A phenylalanine on one of the target's helices offers the only aromatic ring in this binding site, among aliphatic and charged neighbours and beside a strand whose backbone is open to hydrogen bonding. The target is a short-chain dehydrogenase/reductase (SDR) family oxidoreductase from Chloroflexota, and the design is a 73-residue minibinder. All structures and binding effects here are computed, not measured, and may be mistaken.

Target: MQGGRTTHESTKSGKIINISSIAGKTGDPHRMPYSSMKGAIITFTWALAKELAKDNINVNCICPGLIYTPAWKVGATILWQKVPRYQELKAPEEIFQEYVKRLVPLGREQTAEDIGRAAVFLASEDAKNITGQTINIDGGIVMD

Starting binder: MKVIDFPSSDVEEIKRILAETPEDEYAVGRLSPDGRLKVYIGTKEELEKAGVPVLEAFLDGKPIPAKLIIQVE

Folding the sequences together gives this model.
Amino acid sequence: MQGGRTTHESTKSGKIINISSIAGKTGDPHRMPYSSMKGAIITFTWALAKELAKDNINVNCICPGLIYTPAWKVGATILWQKVPRYQELKAPEEIFQEYVKRLVPLGREQTAEDIGRAAVFLASEDAKNITGQTINIDGGIVMD
Amino acid sequence: MKVIDFPSSDVEEIKRILAETPEDEYAVGRLSPDGRLKVYIGTKEELEKAGVPVLEAFLDGKPIPAKLIIQVE
């Protein structure tokens, strides 16, 4: 019954953090190439995590929700200019806040800082038993 | 700044990038639909000058301890 647990411990270590989107999980029919590639990153994370586990390398994916990015600002500005009910708002960022209020259970937008803090945790030794995961940082939009 | 373009199935190249990227540099990968991975390696300033954004992966200008960040574009 006495088994030696002494194995050669890998001296290699590393953390790979992939950035996808909750769109890669939900599929947005108006952004099929984007959603498809974000989904590809999710499954790539799984395959890479399995392959690199023997090298003691953690591979995880962060799926952000609603971040007011430059792309979002462009889209909100277009909506503000073209959709009559939005023209009554003071600025296009109020459109984004309406999406946040409607879609985000926690009622607040996500930020680049939220993503960075999650990435720091996933890259830390506190996350050494976390690998192959696709973690939503979205205020509760997607639960899986 | 270095750019390495290789099949995303080339796990040995991924491991080499992890091992060889200097501590004060970042490696940002772009996964393409044809299954290739294009990795840009450099300082934050070099990457931003080349139009390779690293903003969502960093907090307060400090690098994330992870040496490879993969996204699409």

That phenylalanine is the target's Phe44. The binder's fourth strand pairs with the target's backbone at Ile17 and Ile19, while its first helix lies over target Leu48, Glu51 and Leu52. Every swap is in the binder, and each mutant is built on and compared with the current lead, initially the starting design.

We begin with I64V/I70V. Loop residue Ile64 touches target Ala119, while Ile70, in the fourth strand, makes the backbone pairing and contacts target Asn18 and Phe44. The mutant scores level with the lead and is set aside. Val64 meets target Val120 instead, and Val70 keeps the same partners, so a smaller β-branched residue seems tolerable in the strand.

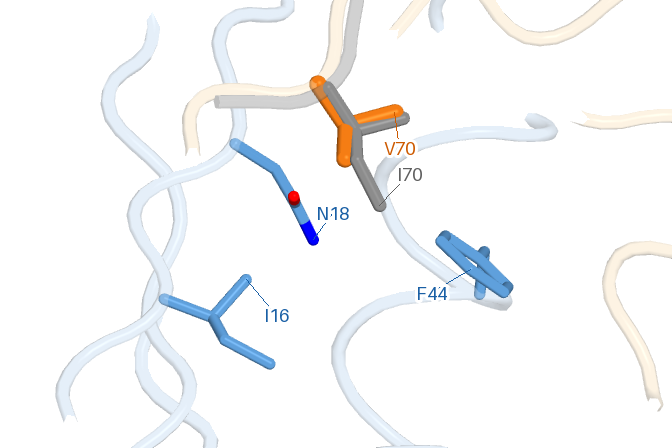
I70V beside target Ile16, Asn18 and Phe44, with the old side chain gray, the new one orange and target residues blue. Each close-up shows one of several predicted models, with close polar atoms joined by dashes; the description keeps to bonds found in a majority of the models.

L31I/E56N/I70L alters Ile70 again, along with second-strand Leu31, which rests on target Phe44, and loop residue Glu56, which grazes target Gly116. The modelled interface deteriorates. Ile31 trades the ring for target Ile41, while the other two keep their contacts. Leucine's weaker preference for strands may matter at position 70.

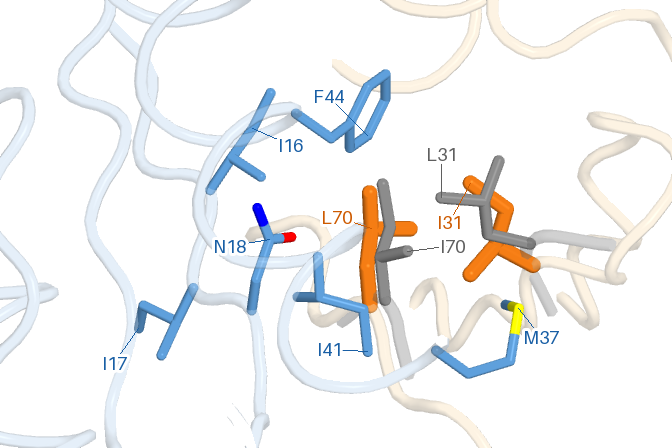
I70L and L31I with target Ile17, Asn18, Ile41 and Phe44.

In A66N/V72S, loop residue Ala66 starts against target Ile17, and fourth-strand Val72 against target Met37, Lys38 and Ile41. The pair is expected to enhance affinity and becomes the current lead. Asn66 makes a backbone hydrogen bond with target Lys15, and Ser72 hydrogen-bonds to target Lys38 while retaining its hydrophobic neighbours. Polar anchors at both ends of the strand plausibly help, though their shares cannot be separated.

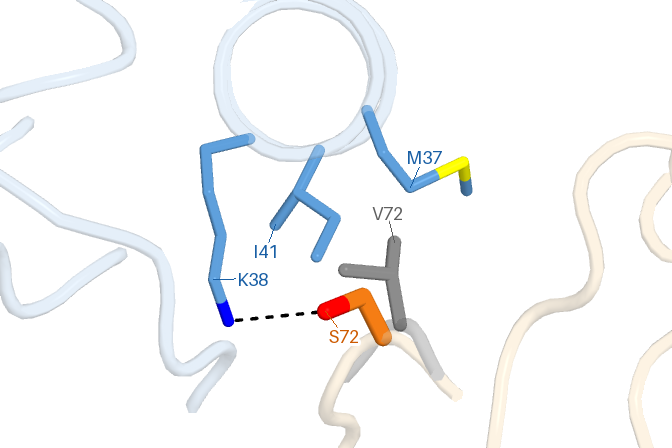
V72S among target Met37, Lys38 and Ile41.

S8A/N66E/K67N changes Ser8, in a loop against target Phe44, and Asn66 and fourth-strand Lys67, which both engage target Lys15. It scores below the lead. Ala8 still meets the ring, but Glu66 and Asn67 have no stable partner and the binder shifts, suggesting that this end of the strand has come loose.

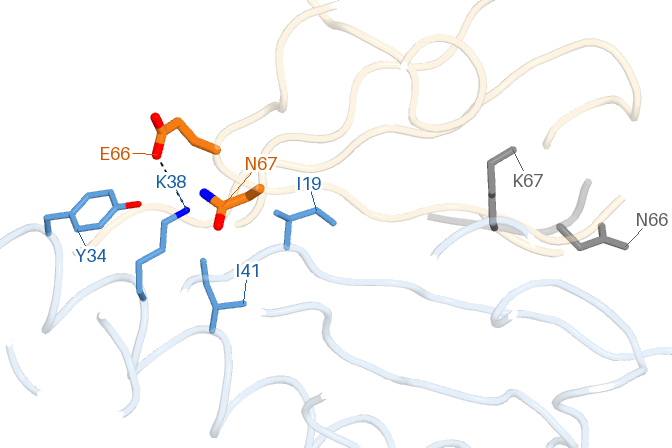
N66E and K67N, with the old binder overlaid on the new pose, and target Ile19, Tyr34, Lys38 and Ile41.

Next comes V11N/P33T/N66D. Val11, in the first helix, touches target Glu51 and Leu52, loop residue Pro33 touches target Met37, and Asn66 bonds to target Lys15. Predicted affinity falls sharply. Asn11 adds a hydrogen bond to target Glu51 and Thr33 keeps its contact, but Asp66 loses the backbone bond. That loss may outweigh the gain.

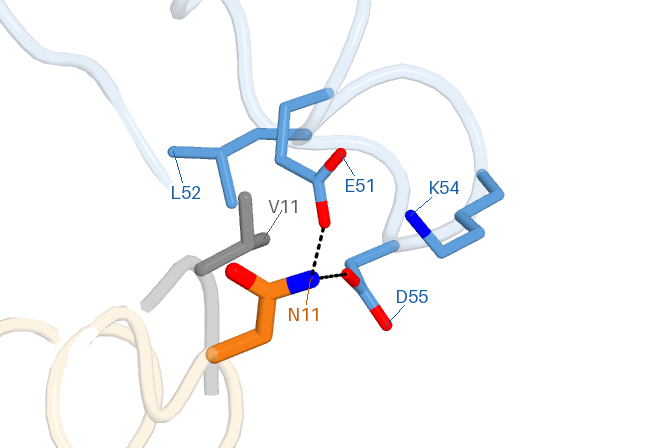
V11N near target Glu51, Leu52 and Asp55, with the old binder overlaid on the new pose.

V11L/S72V enlarges the same helix residue and removes the hydroxyl that bonds to target Lys38. This mutant scores below the lead. Leu11 loses target Leu52, and Val72 fills its old place without a hydrogen bond. The result supports a role for the serine, although Leu11 could also be responsible.

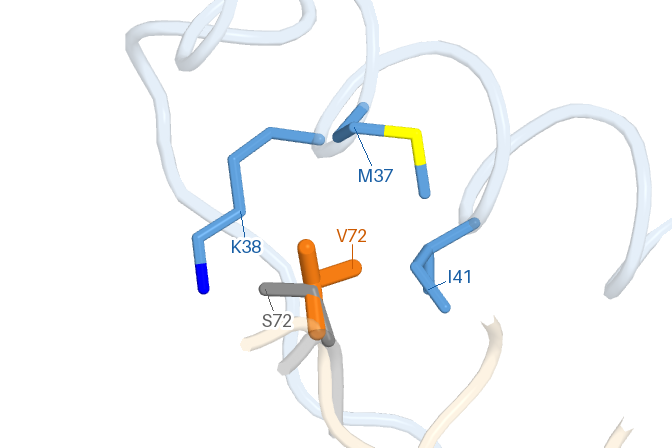
S72V with target Met37, Lys38 and Ile41.

P33Y/A57F/S72D replaces Pro33 on target Met37, loop residue Ala57 on target Val120, and Ser72 at target Lys38. The modelled interface deteriorates badly. Yet Tyr33 bonds to the backbone of the target's own Pro33, Phe57 reaches target Gly116 and Ala119, and Asp72 forms a salt bridge with target Lys38. Binder residues 64, 69 and 70 all lose contacts, so the new groups may unseat their neighbours.

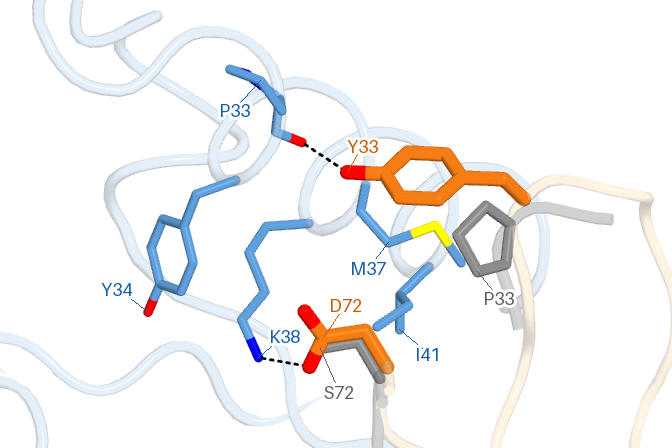
S72D and P33Y with target Pro33, Met37, Lys38 and Ile41.

Consider E56L/I70F/Q71E. Glu56 now has no steady partner, Ile70 lies against target Ile16 and Phe44, and fourth-strand Gln71 skims target Ile19 and Ile41. These swaps are expected to reduce affinity. Leu56 finds target Gly116 and Ala119, and Glu71 settles on target Ile19, but Phe70 loses the backbone bond to target Ile17. Its ring may be too bulky for close strand pairing.

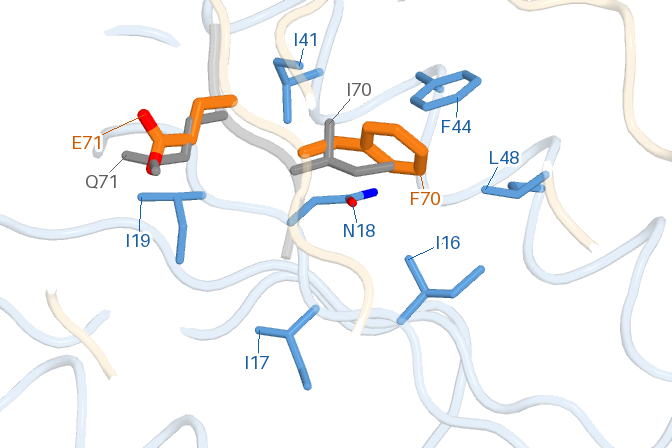
I70F and Q71E with target Ile16, Ile17, Ile19 and Phe44.

L18I/K67P involves first-helix Leu18, on target Ile16 and Ile57, and Lys67, on target Lys15. It scores below the lead. Ile18 keeps both partners and Pro67 adds target Ile17 and Ala123, so the contacts offer no explanation. Proline generally suits strands poorly, and isoleucine favors helices less than leucine does.

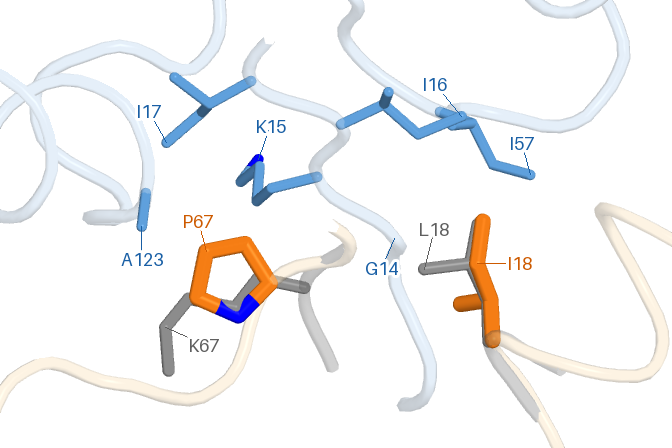
L18I and K67P with target Lys15, Ile16, Ile17, Ile57 and Ala123.

In L31I/P33E/E56I, Leu31 starts on target Met37 and Phe44, Pro33 on target Met37, and Glu56 free. The modelled interface deteriorates. Ile31 adds target Ile41, but Glu33 only brushes the methionine and Ile56 makes glancing contacts. A carboxylate is probably a poor substitute for proline's nonpolar ring here.

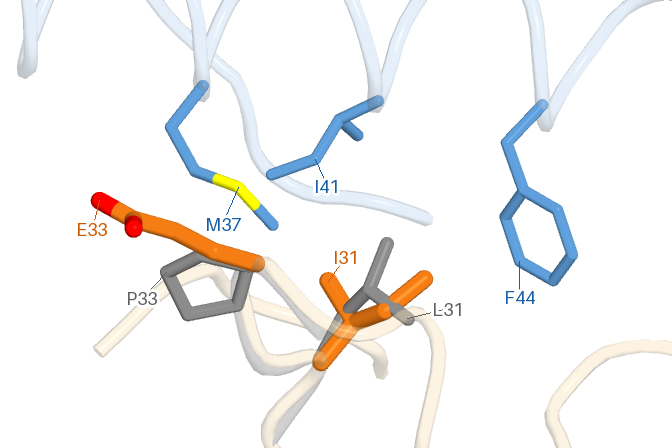
L31I and P33E with target Met37, Ile41 and Phe44.

L59F/I69M/I70L changes loop residue Leu59, on target Val120, fourth-strand Ile69, on target Ile19, and the pairing residue Ile70. It scores far below the lead. Phe59 keeps its partner, Met69 leaves target Ile19, and Leu70 keeps the backbone bonds but loses target Ile16. Removing adjacent β-branched residues may weaken the strand.

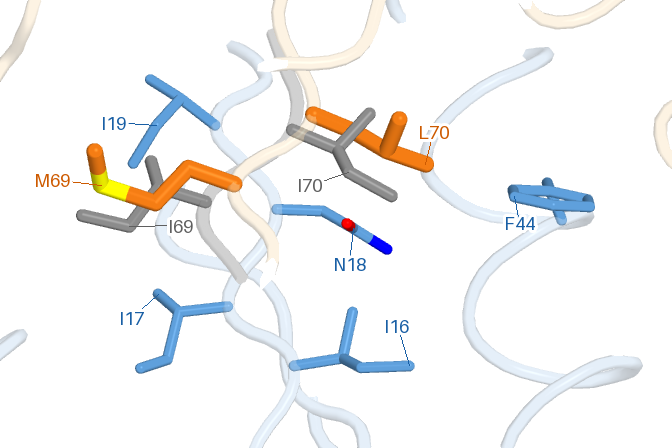
I70L and I69M with target Ile16, Ile17, Ile19 and Phe44.

L31F/S32L/I70F replaces both residues flanking target Phe44 from the binder's strands, plus second-strand Ser32, which grazes target Met37. Affinity is expected to fall. Phe31 adds target Ile41 and Leu32 stays peripheral. Phe70 gains a hydrogen bond to target Asn18 but again loses the one to target Ile17, while binder Ser8 leaves the target's ring. Crowding is a plausible cause.

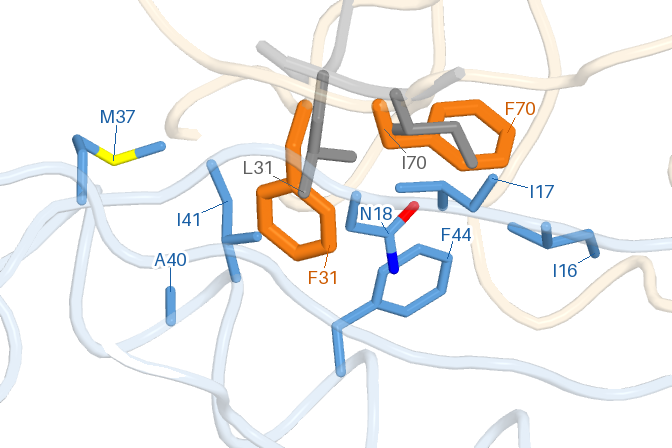
I70F and L31F with target Ile17, Asn18, Ile41 and Phe44.

With I14Y/N66S/S72E, we change first-helix Ile14, on target Leu48, and the residues bonding to target Lys15 and Lys38. The mutant scores below the lead. Tyr14 spreads onto target Ile16, Phe44 and Leu52, Ser66 keeps the backbone bond, and Glu72 forms a salt bridge with target Lys38 but leaves target Ile41. An acid may fit this partly hydrophobic spot less well than serine.

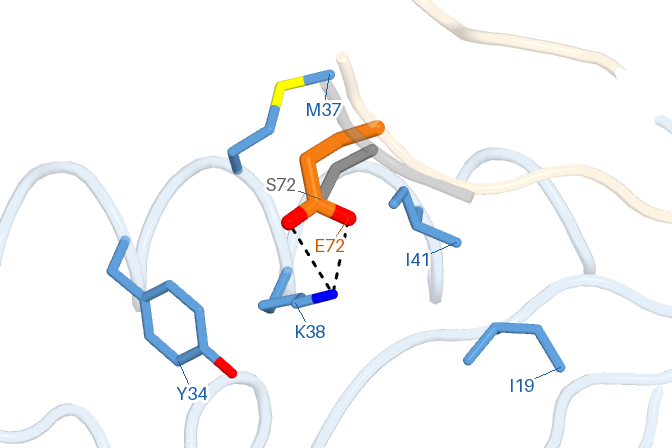
S72E with target Met37, Lys38 and Ile41.

L31E/E56F swaps the leucine on target Met37 and Phe44 and the unengaged Glu56. A large loss of affinity is predicted. Glu31 keeps only faint contact with target Ile41 and Phe44, and Phe56 finds no partner. Putting a charge against this nonpolar patch is the likeliest cost.

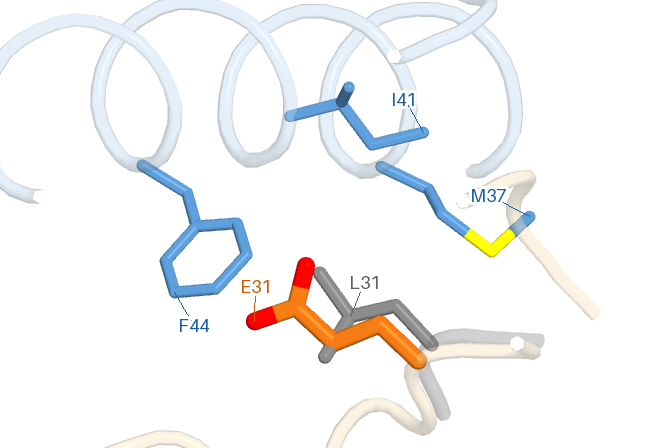
L31E with target Met37, Ile41 and Phe44.

S8A/K67V/I69V alters Ser8 on target Phe44, Lys67 on target Lys15, and Ile69 on target Ile19. The modelled interface improves, and this mutant becomes the current lead. Ala8 and Val69 keep their partners, while Val67 only skims target Lys15, Ile17 and Ala123. The contacts hardly explain the gain. Valine may steady the strand, and removing a positive charge beside the target's lysine may help.

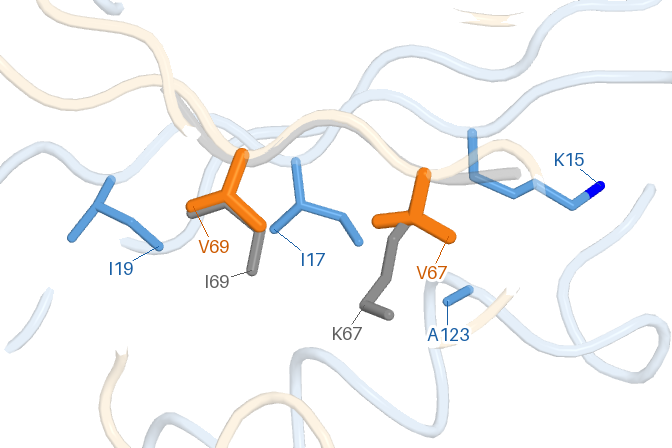
K67V and I69V with target Lys15, Ile17, Ile19 and Ala123.

In A57L/L59I/V67Q, Ala57 now starts against target Glu113, Leu59 grazes target Val120, and Val67 has the light contacts just described. The modelled interface deteriorates severely. Leu57 meets target Ala119, Ile59 target Val120, and Gln67 target Lys15. Nothing there accounts for the drop, though losing a strand-favoring valine could contribute.

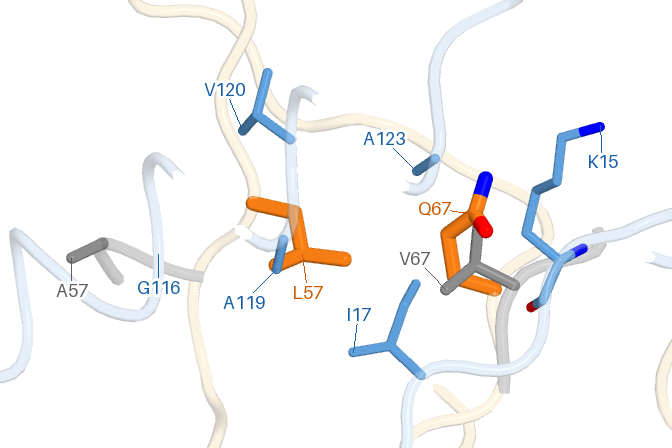
A57L and V67Q near target Lys15, Ile17, Ala119 and Val120, with the old binder overlaid on the new pose.

E56D/A57L shortens the free Glu56 and again replaces the alanine on target Glu113. Predicted affinity is essentially unchanged, so the lead stays. Asp56 brushes target Gly116, and Leu57 lies on target Ala119 and Val120. Leucine seems tolerable here, which points toward L59I or V67Q in the previous mutant.

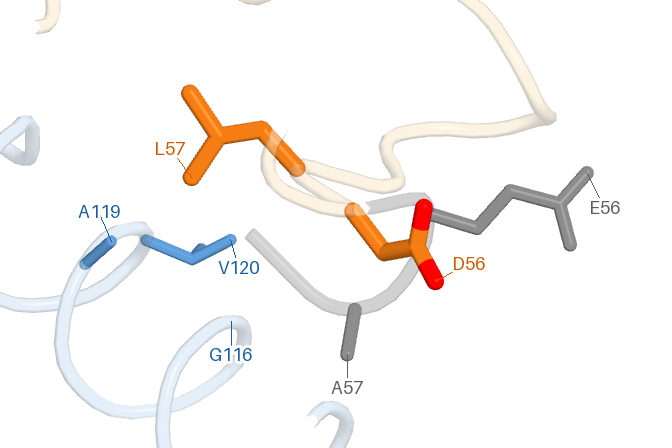
A57L and E56D near target Gly116, Ala119 and Val120, with the old binder overlaid on the new pose.

L31Q/L55I changes Leu31, on target Met37 and Phe44, and loop residue Leu55, which has no steady partner. It scores below the lead. Ile55 reaches target Ile19, but Gln31 and binder Pro33 both lose target Met37, probably leaving that hydrophobic patch less well covered.

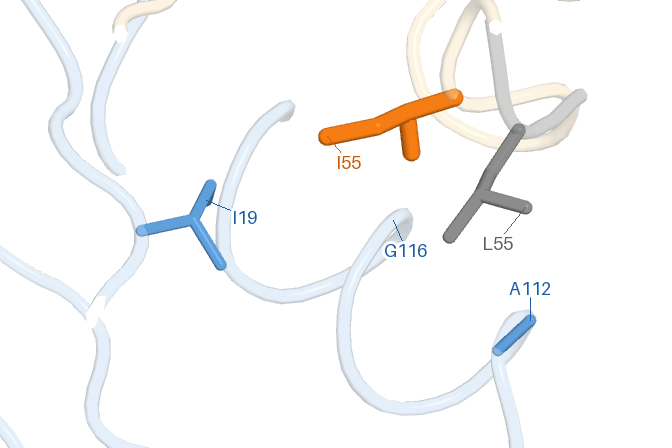
L55I with target Ile19, Ala112 and Gly116.

The best design therefore combines A66N/V72S with S8A/K67V/I69V. It scores far above the start, and its interface is predicted with confidence.

Final binder: MKVIDFPASDVEEIKRILAETPEDEYAVGRLSPDGRLKVYIGTKEELEKAGVPVLEAFLDGKPIPNVLVIQSE

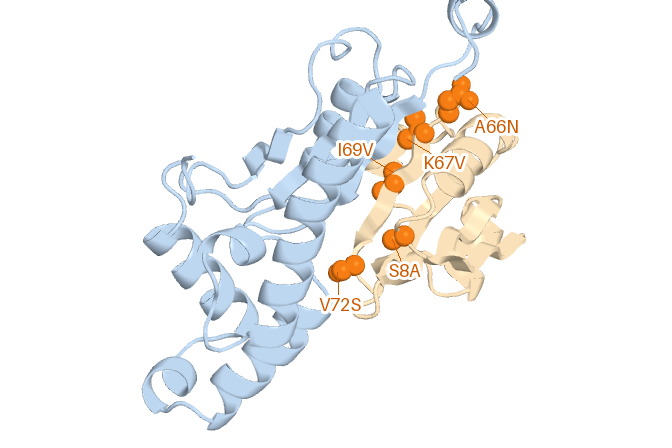
The final complex, with the target pale blue, the binder pale orange and side chains that differ from the start as orange spheres.

For this target, the predictions favor a binder strand paired with the target's Lys15, Ile17 and Ile19. On the binder, that means compact β-branched residues at 67, 69 and 70, with Asn66 making a backbone bond at one end and a small hydroxyl at 72 meeting target Lys38. They also favor modest nonpolar side chains around target Met37 and Phe44, supplied by Ala8, Leu31 and Pro33. The first helix keeps aliphatic residues at 11, 14 and 18, and a salt bridge from its Lys15 to target Asp55.

The predictions discourage polar or aromatic residues at 31, leucine or phenylalanine at 70, and acids at 66 or 72, though each was tested alongside other swaps. Extra contacts, even salt bridges, do not reliably improve the modelled interface, so preserving the strand pairing comes first.